Q: The target is the bacterial ribosomal protein S18 acetylase RimI: MFRCRSTNQPVTPALAMMEIQIATSEDCRAIAELHVQVWQYAYRDILPEQYLASLSVTEREAMWRRVVEGQTAQLLVARIAGGVVGFVAFGTSRDEDASTDRAEIWAIYVNVTFWSMGVGRHLWLQAQQRILAEEYKSVSLWVLAENERALRFYERAGFVVEPQSRKSFELGGTTVEELRYSRGVG

The starting design is a 64-residue minibinder: DDDDVDVDGVRLRIRPRFRFRYRFRAERLSDGDFPTYLVYIESPRMNFVGLFELNDDGELYVIF

Folding the sequences together gives this model.
């Protein structure tokens, strides 16, 4: 009788050592550095190279420090060996048409060298637990229509595109389109 | 419904998808081709701070 190995799939050693915690002000520089690096890589074929090269870590750090200090969103970090490898920010939906029981994922970013290792999934699951505990009934997010990796990630997490949500805006002097995706919670 | 605010002598407008009843102030962070602002929003529903970018049409768009 041959043994089935489905129950013996390896957990990535880095993932087994991952901790997800509430961010503090001491994390904000690392978060900002990761934020810029992921934007520069993920959007390299969507946004102008000059614009991406001009992104400021200091400006992003200032923003994340204000978020942490003012508690205007929940901000979780994923750490491996004490280093920040990803983060998620979420809170009440900012959209005009949202009811008070809709949450929003403001951002999920993972260090590119840790992509496809489950970091983003674990960040989302921790955010989902908090969203559910705070009695939201649904959660939504906006994603660039051309960001196919992000679209696949959200679809696997059970998000579905909202019909006719497509909107255009300028980012870095380029017209981009975004879509709203949503799902129920609970 | 007042979408505009004056910052450093420039009248700024927040993109409609973030329009709800609020008061806001903005702090310019940079000059150049794509000026950025910290925007603080206070409303009965939520308080929010975000990083916004000014476009060529004079509209602020949230980056986060």

Where do they meet?

A: The site spans target helices bearing W39, Y51, E59, M63 and R66, strands bearing W106 and F169, and a charged loop containing R94 and D95. Every structure and binding effect described here is computed, not measured.

Q: Round 1 changes the binder with F34H, Y40F and F64D. Is binding up, down or flat?

A: Predicted far down, so the start remains the running best. Binder F34 lay against target Y51, Y40 hydrogen-bonded to target R66, and F64 touched target H35, R60 and M63. The variant has no reliable pose, and no single change can be blamed.

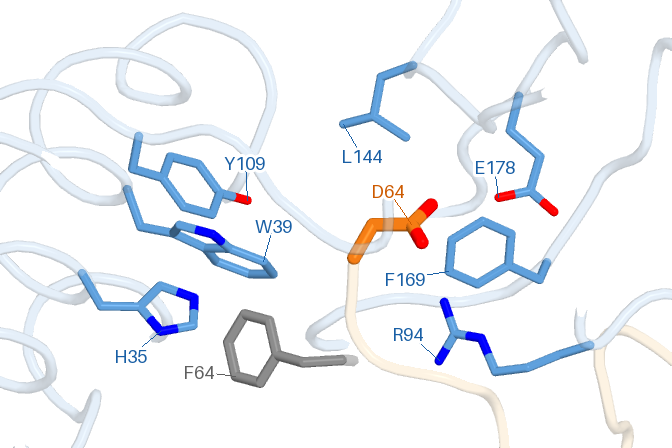
F64D overlaid on the earlier pose, with the old side chain gray, the new one orange and target residues, including H35, W39 and R94, blue. These views use one predicted model apiece and draw its polar contacts as dashes; the discussion ignores those that don't recur across predictions.

Q: Tighter or looser after R15L, F34N and L38I?

A: Looser, in the prediction, with no dependable pose. Binder R15 had no steady contact, while L38 touched target M63. Losing the ring at 34 or branching closer to the backbone at 38 may spoil the packing.

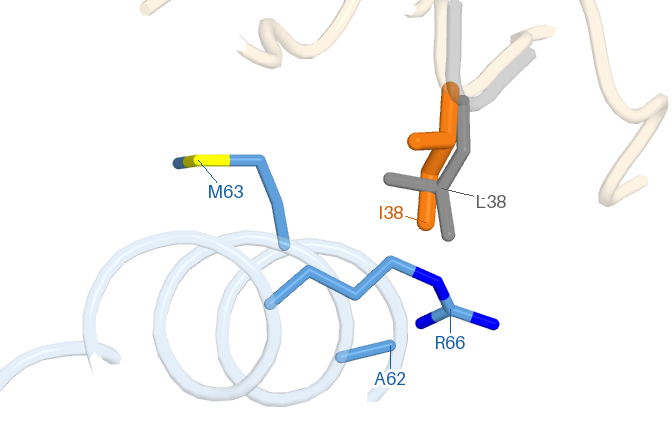
L38I beside target A62, M63 and R66.

Q: Evaluate P16S, I63L and F64D: better binder, worse or equivalent?

A: A far better predicted binder, and all three changes carry forward. Binder S16 only grazes the target, and L63 keeps the contact with target W39. Binder D64 trades phenylalanine's contacts for a salt bridge with target R94, packing against W106, and backbone hydrogen bonds to W39 and Y109. That plausibly anchors the binder's tail, but F64D also appeared in round 1, so its companions seem to matter.

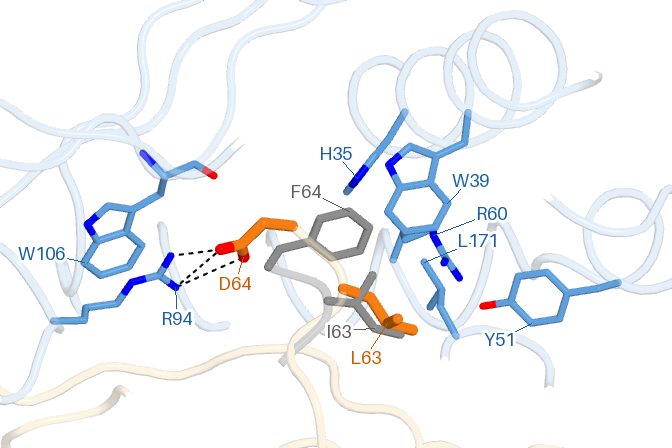
F64D and I63L near target W39, R94 and W106.

Q: Up, down or flat after S16Y?

A: Sharply down, by prediction, with no settled pose. Serine only brushed target E96 and K167; perhaps this loop lacks room for a large ring.

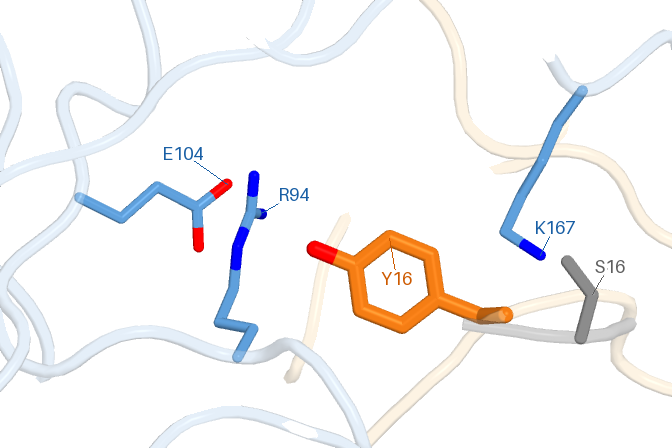
S16Y overlaid on the earlier pose, near target R94, E104 and K167.

Q: Tighter or looser with E27G, S30M and V49W?

A: Modelled as much looser, and the placement is uncertain. Binder E27 skimmed target R66, S30 hydrogen-bonded to target E59, and V49 nestled against target R66 and V67. Glycine could loosen the strand, methionine lacks serine's hydroxyl, and tryptophan may crowd the target helix.

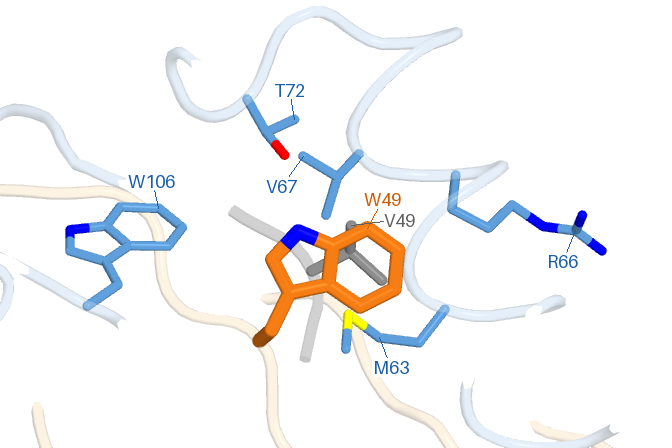
V49W overlaid on the earlier pose, near target M63, R66 and V67.

Q: Is E27K alone better, worse or equivalent?

A: Predicted far worse, with no convincing pose. Glutamate's faint contact hardly explains so large a drop, though lysine might repel target R66.

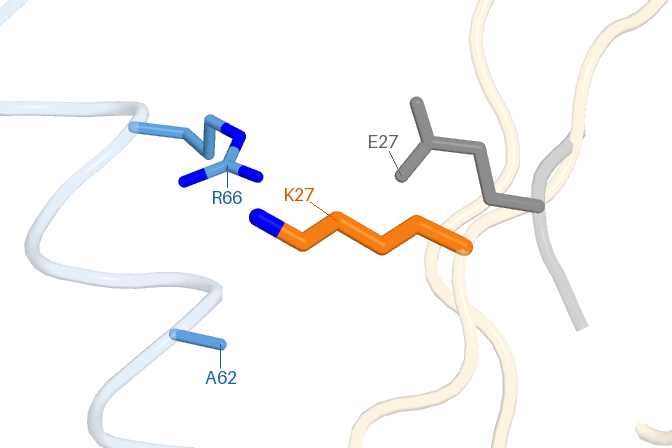
E27K overlaid on the earlier pose, near target A62 and R66.

Q: Round 7 brings R19A, F34H, M46Q and F48W. Up, down or flat?

A: Predicted binding goes up, making this the running best. Binder A19 still touches target E96, while H34 loses steady contact. Binder Q46 keeps target T92 but leaves R94 and W106, which binder W48 still covers. The broader ring may suit that arginine and tryptophan pair, though this round cannot separate the four changes.

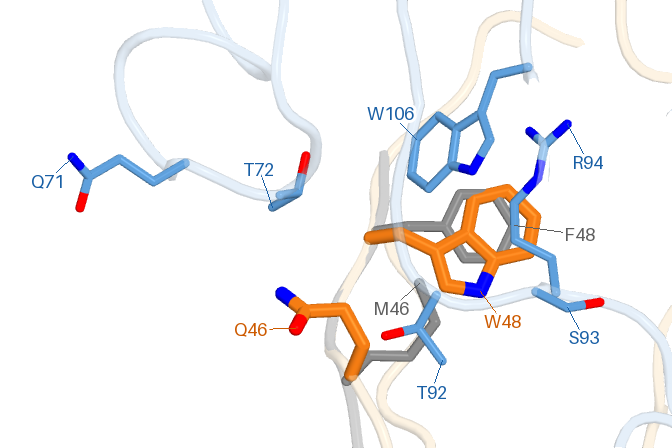
M46Q and F48W near target T92, R94 and W106.

Q: Tighter or looser after A19F, V49Y, E53T and D56E?

A: Much looser is the prediction, without a trustworthy pose. Binder E53 hydrogen-bonded to target Y51, which threonine may not reach, and D56E keeps a negative charge that sat beside target E170. New rings at 19 and 49 may also be too bulky.

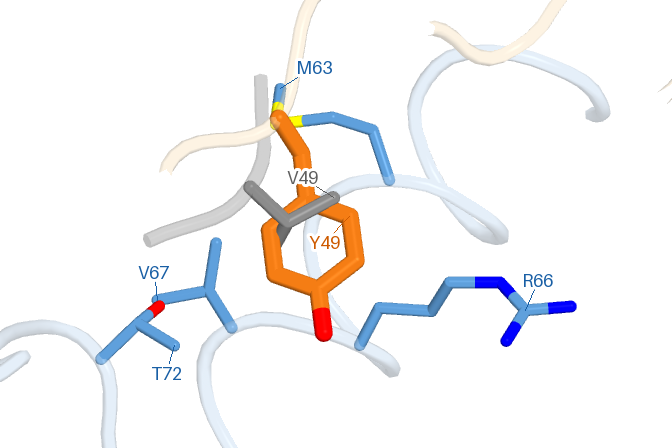
V49Y beside target M63, R66 and V67.

Q: Evaluate L63F: better, worse or equivalent?

A: A far worse binder, as computed, with no clear placement. Leucine rested against target W39, as isoleucine did earlier, suggesting that this spot fits a branched aliphatic group better than a rigid ring.

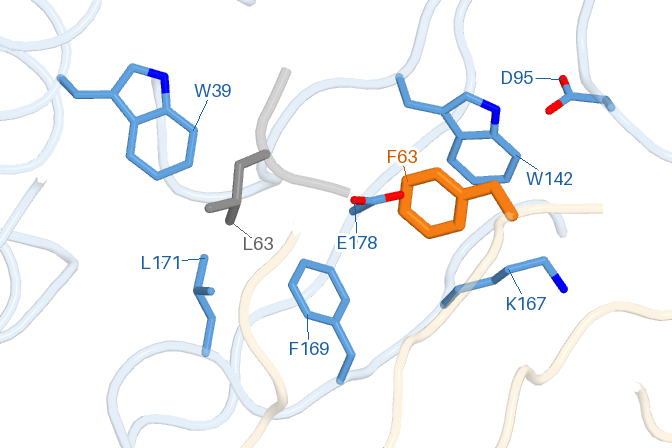
L63F overlaid on the earlier pose, near target W39, W142 and F169.

Q: Which way does binding go with L38I, R45H, E53L and D56E?

A: Far down in the prediction, leaving the pose unresolved. Binder R45 hydrogen-bonded to the backbone of target D95 and A98, a long reach for histidine. E53L also removes a hydrogen-bonding group, so several causes are possible.

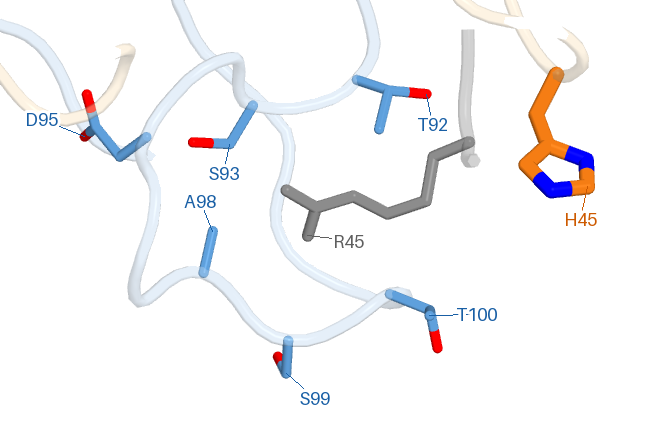
R45H overlaid on the earlier pose, near target T92, D95 and A98.

Q: Tighter or looser after R17A, F18M and L51E?

A: Expected to be far looser, with no firm pose. Binder R17 formed salt bridges with target D95 and E104, which alanine cannot make, and F18 leaned on target R94. L51E puts an acid where leucine touched target E59, R60 and M63.

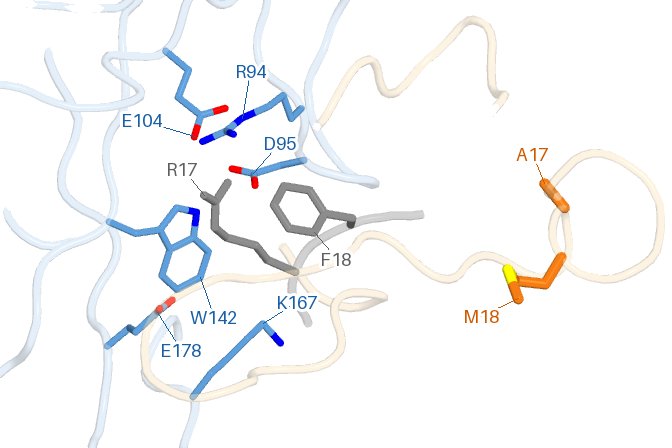
R17A and F18M overlaid on the earlier pose, near target R94, D95 and E104.

Q: And R17Q alone: better, worse or equivalent?

A: Predicted far worse, and not reliably placed. Glutamine is polar but neutral, so the positive charge facing the target's acids probably matters.

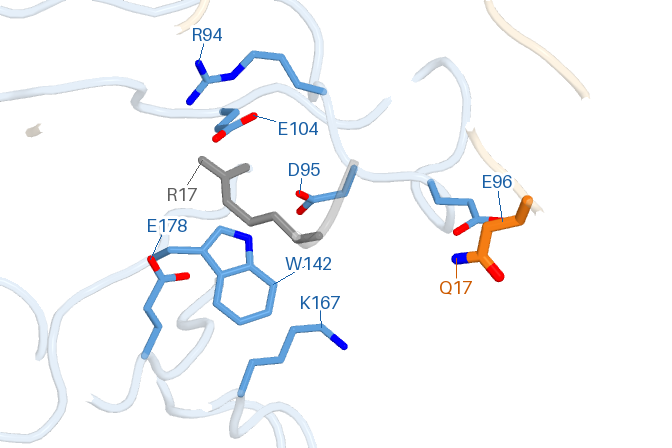
R17Q overlaid on the earlier pose, near target D95, E104 and E178.

Q: Up, down or flat after L29R?

A: Computed binding falls steeply, and no clear pose emerges. Leucine lay against target E59. Arginine might seem a natural partner for that acid, so charge pairing does not explain this result.

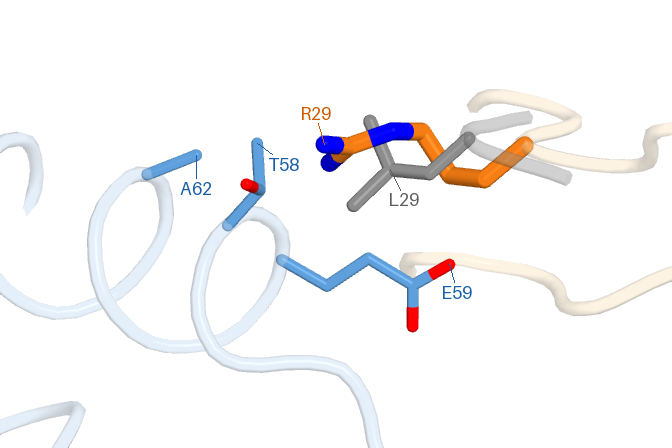
L29R overlaid on the earlier pose, near target T58, E59 and A62.

Q: Tighter or looser when L29R joins W48Y and Y61A?

A: Predicted much looser, with the pose in doubt. W48Y shrinks the ring against target R94 and W106, and Y61A removes the one against target F169. L29R alone already gave a large drop, so their share is unknown.

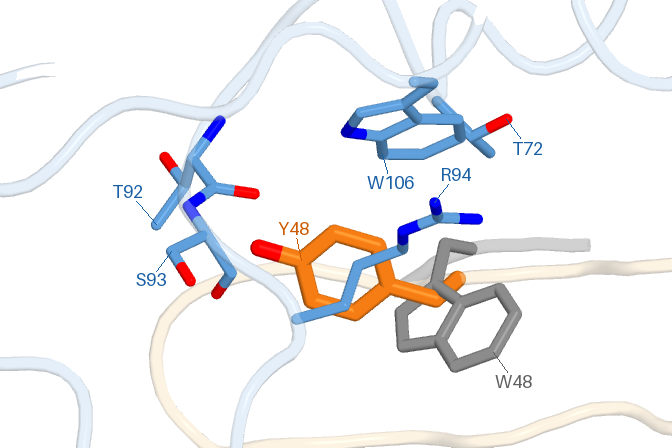
W48Y overlaid on the earlier pose, near target T92, R94 and W106.

Q: Round 15 is F20I. Better, worse or equivalent?

A: A better predicted binder, and the new running best. Neither side chain steadily touches the target, but binder Q46 gains a hydrogen bond to target Q71's backbone and packing against T72. The effect may be indirect, through how the binder's loops settle.

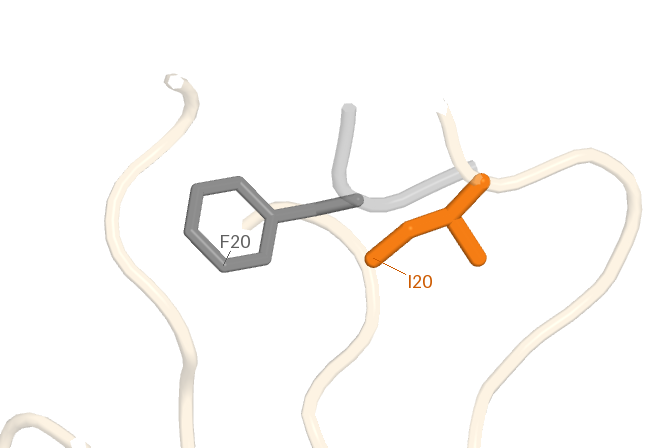
F20I, with the old binder overlaid on the new pose and no target residue close enough to draw.

Q: Up, down or flat with W48F?

A: Down, as modelled. Phenylalanine still meets target R94 and W106, but binder Q46 loses its new contacts. Tryptophan stays; its larger surface may help position the neighboring loop.

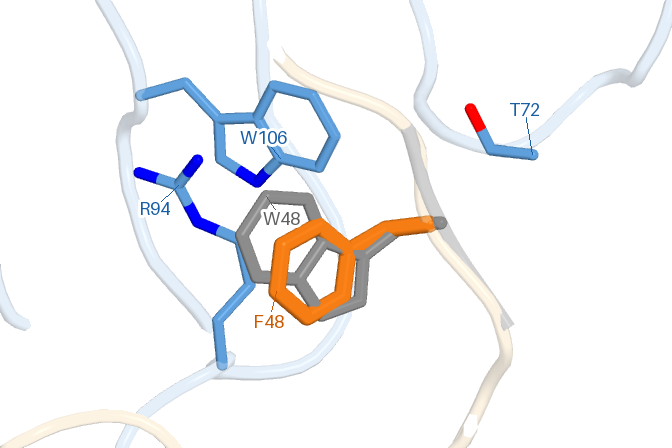
W48F near target T72, R94 and W106.

Q: Tighter or looser after E53L alone?

A: Predicted looser. Leucine preserves the packing against target Y51 but loses the hydrogen bond, suggesting that glutamate's polar tip contributes.

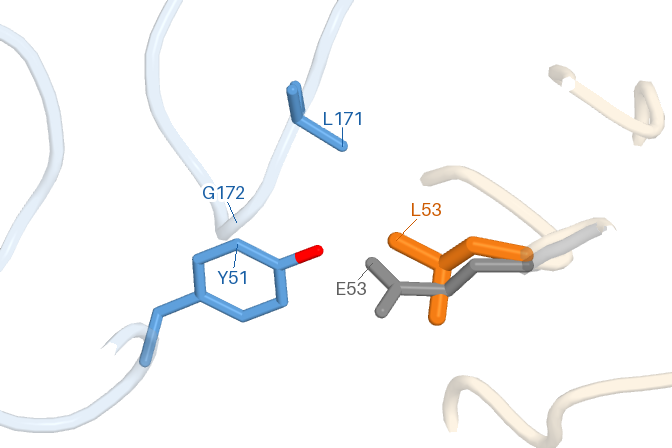
E53L beside target Y51, L171 and G172.

Q: Evaluate F18L, L51G and D64K: better, worse or equivalent?

A: Far worse by prediction, with no credible pose. F18L removes a ring from beside target R94, and L51G strips a side chain from against the target helix. D64K reverses the charge that paired with target R94. Any of these could contribute.

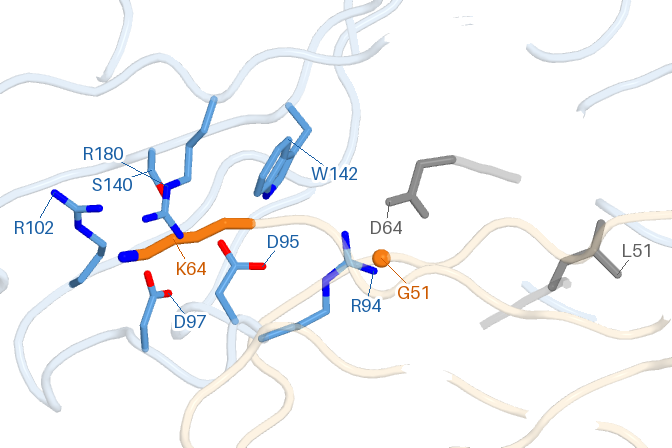
D64K and L51G overlaid on the earlier pose, with target R94, D95 and W142.

Q: Which design is best overall?

A: The round 15 design, predicted to bind far better than the start. It carries P16S, R19A, F20I, F34H, M46Q, F48W, I63L and F64D: DDDDVDVDGVRLRIRSRFAIRYRFRAERLSDGDHPTYLVYIESPRQNWVGLFELNDDGELYVLD

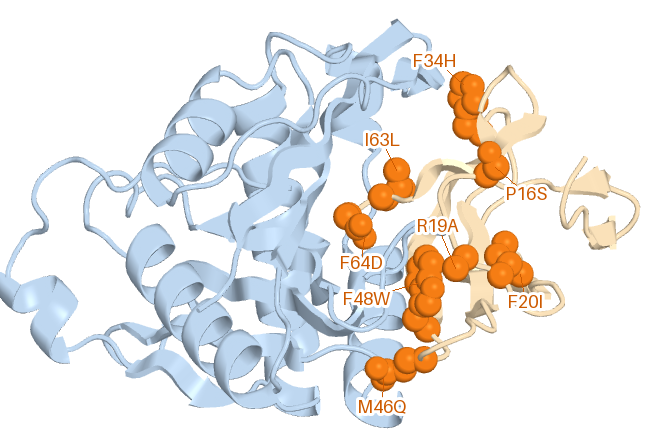
The final complex, with the target pale blue, the binder pale orange and side chains that differ from the start as orange spheres.

Q: What does this target want from a binder?

A: The predictions favor arginine at binder position 17 facing target D95, E104 and E178, tryptophan at 48 against target R94 and W106, a hydrogen-bonding glutamate at 53 for target Y51, and leucine at 63 against target W39. Single changes support each of these, along with isoleucine at 20, away from the interface.

With less direct support, they favor aspartate at 64 pairing with target R94, arginine at 45 reaching the target's loop backbone, and aliphatic residues at 38, 49 and 51 along the target helix bearing M63 and R66. They argue against neutralizing binder position 17, placing rings at 16 or 63, and introducing positive charge at 27 or 29.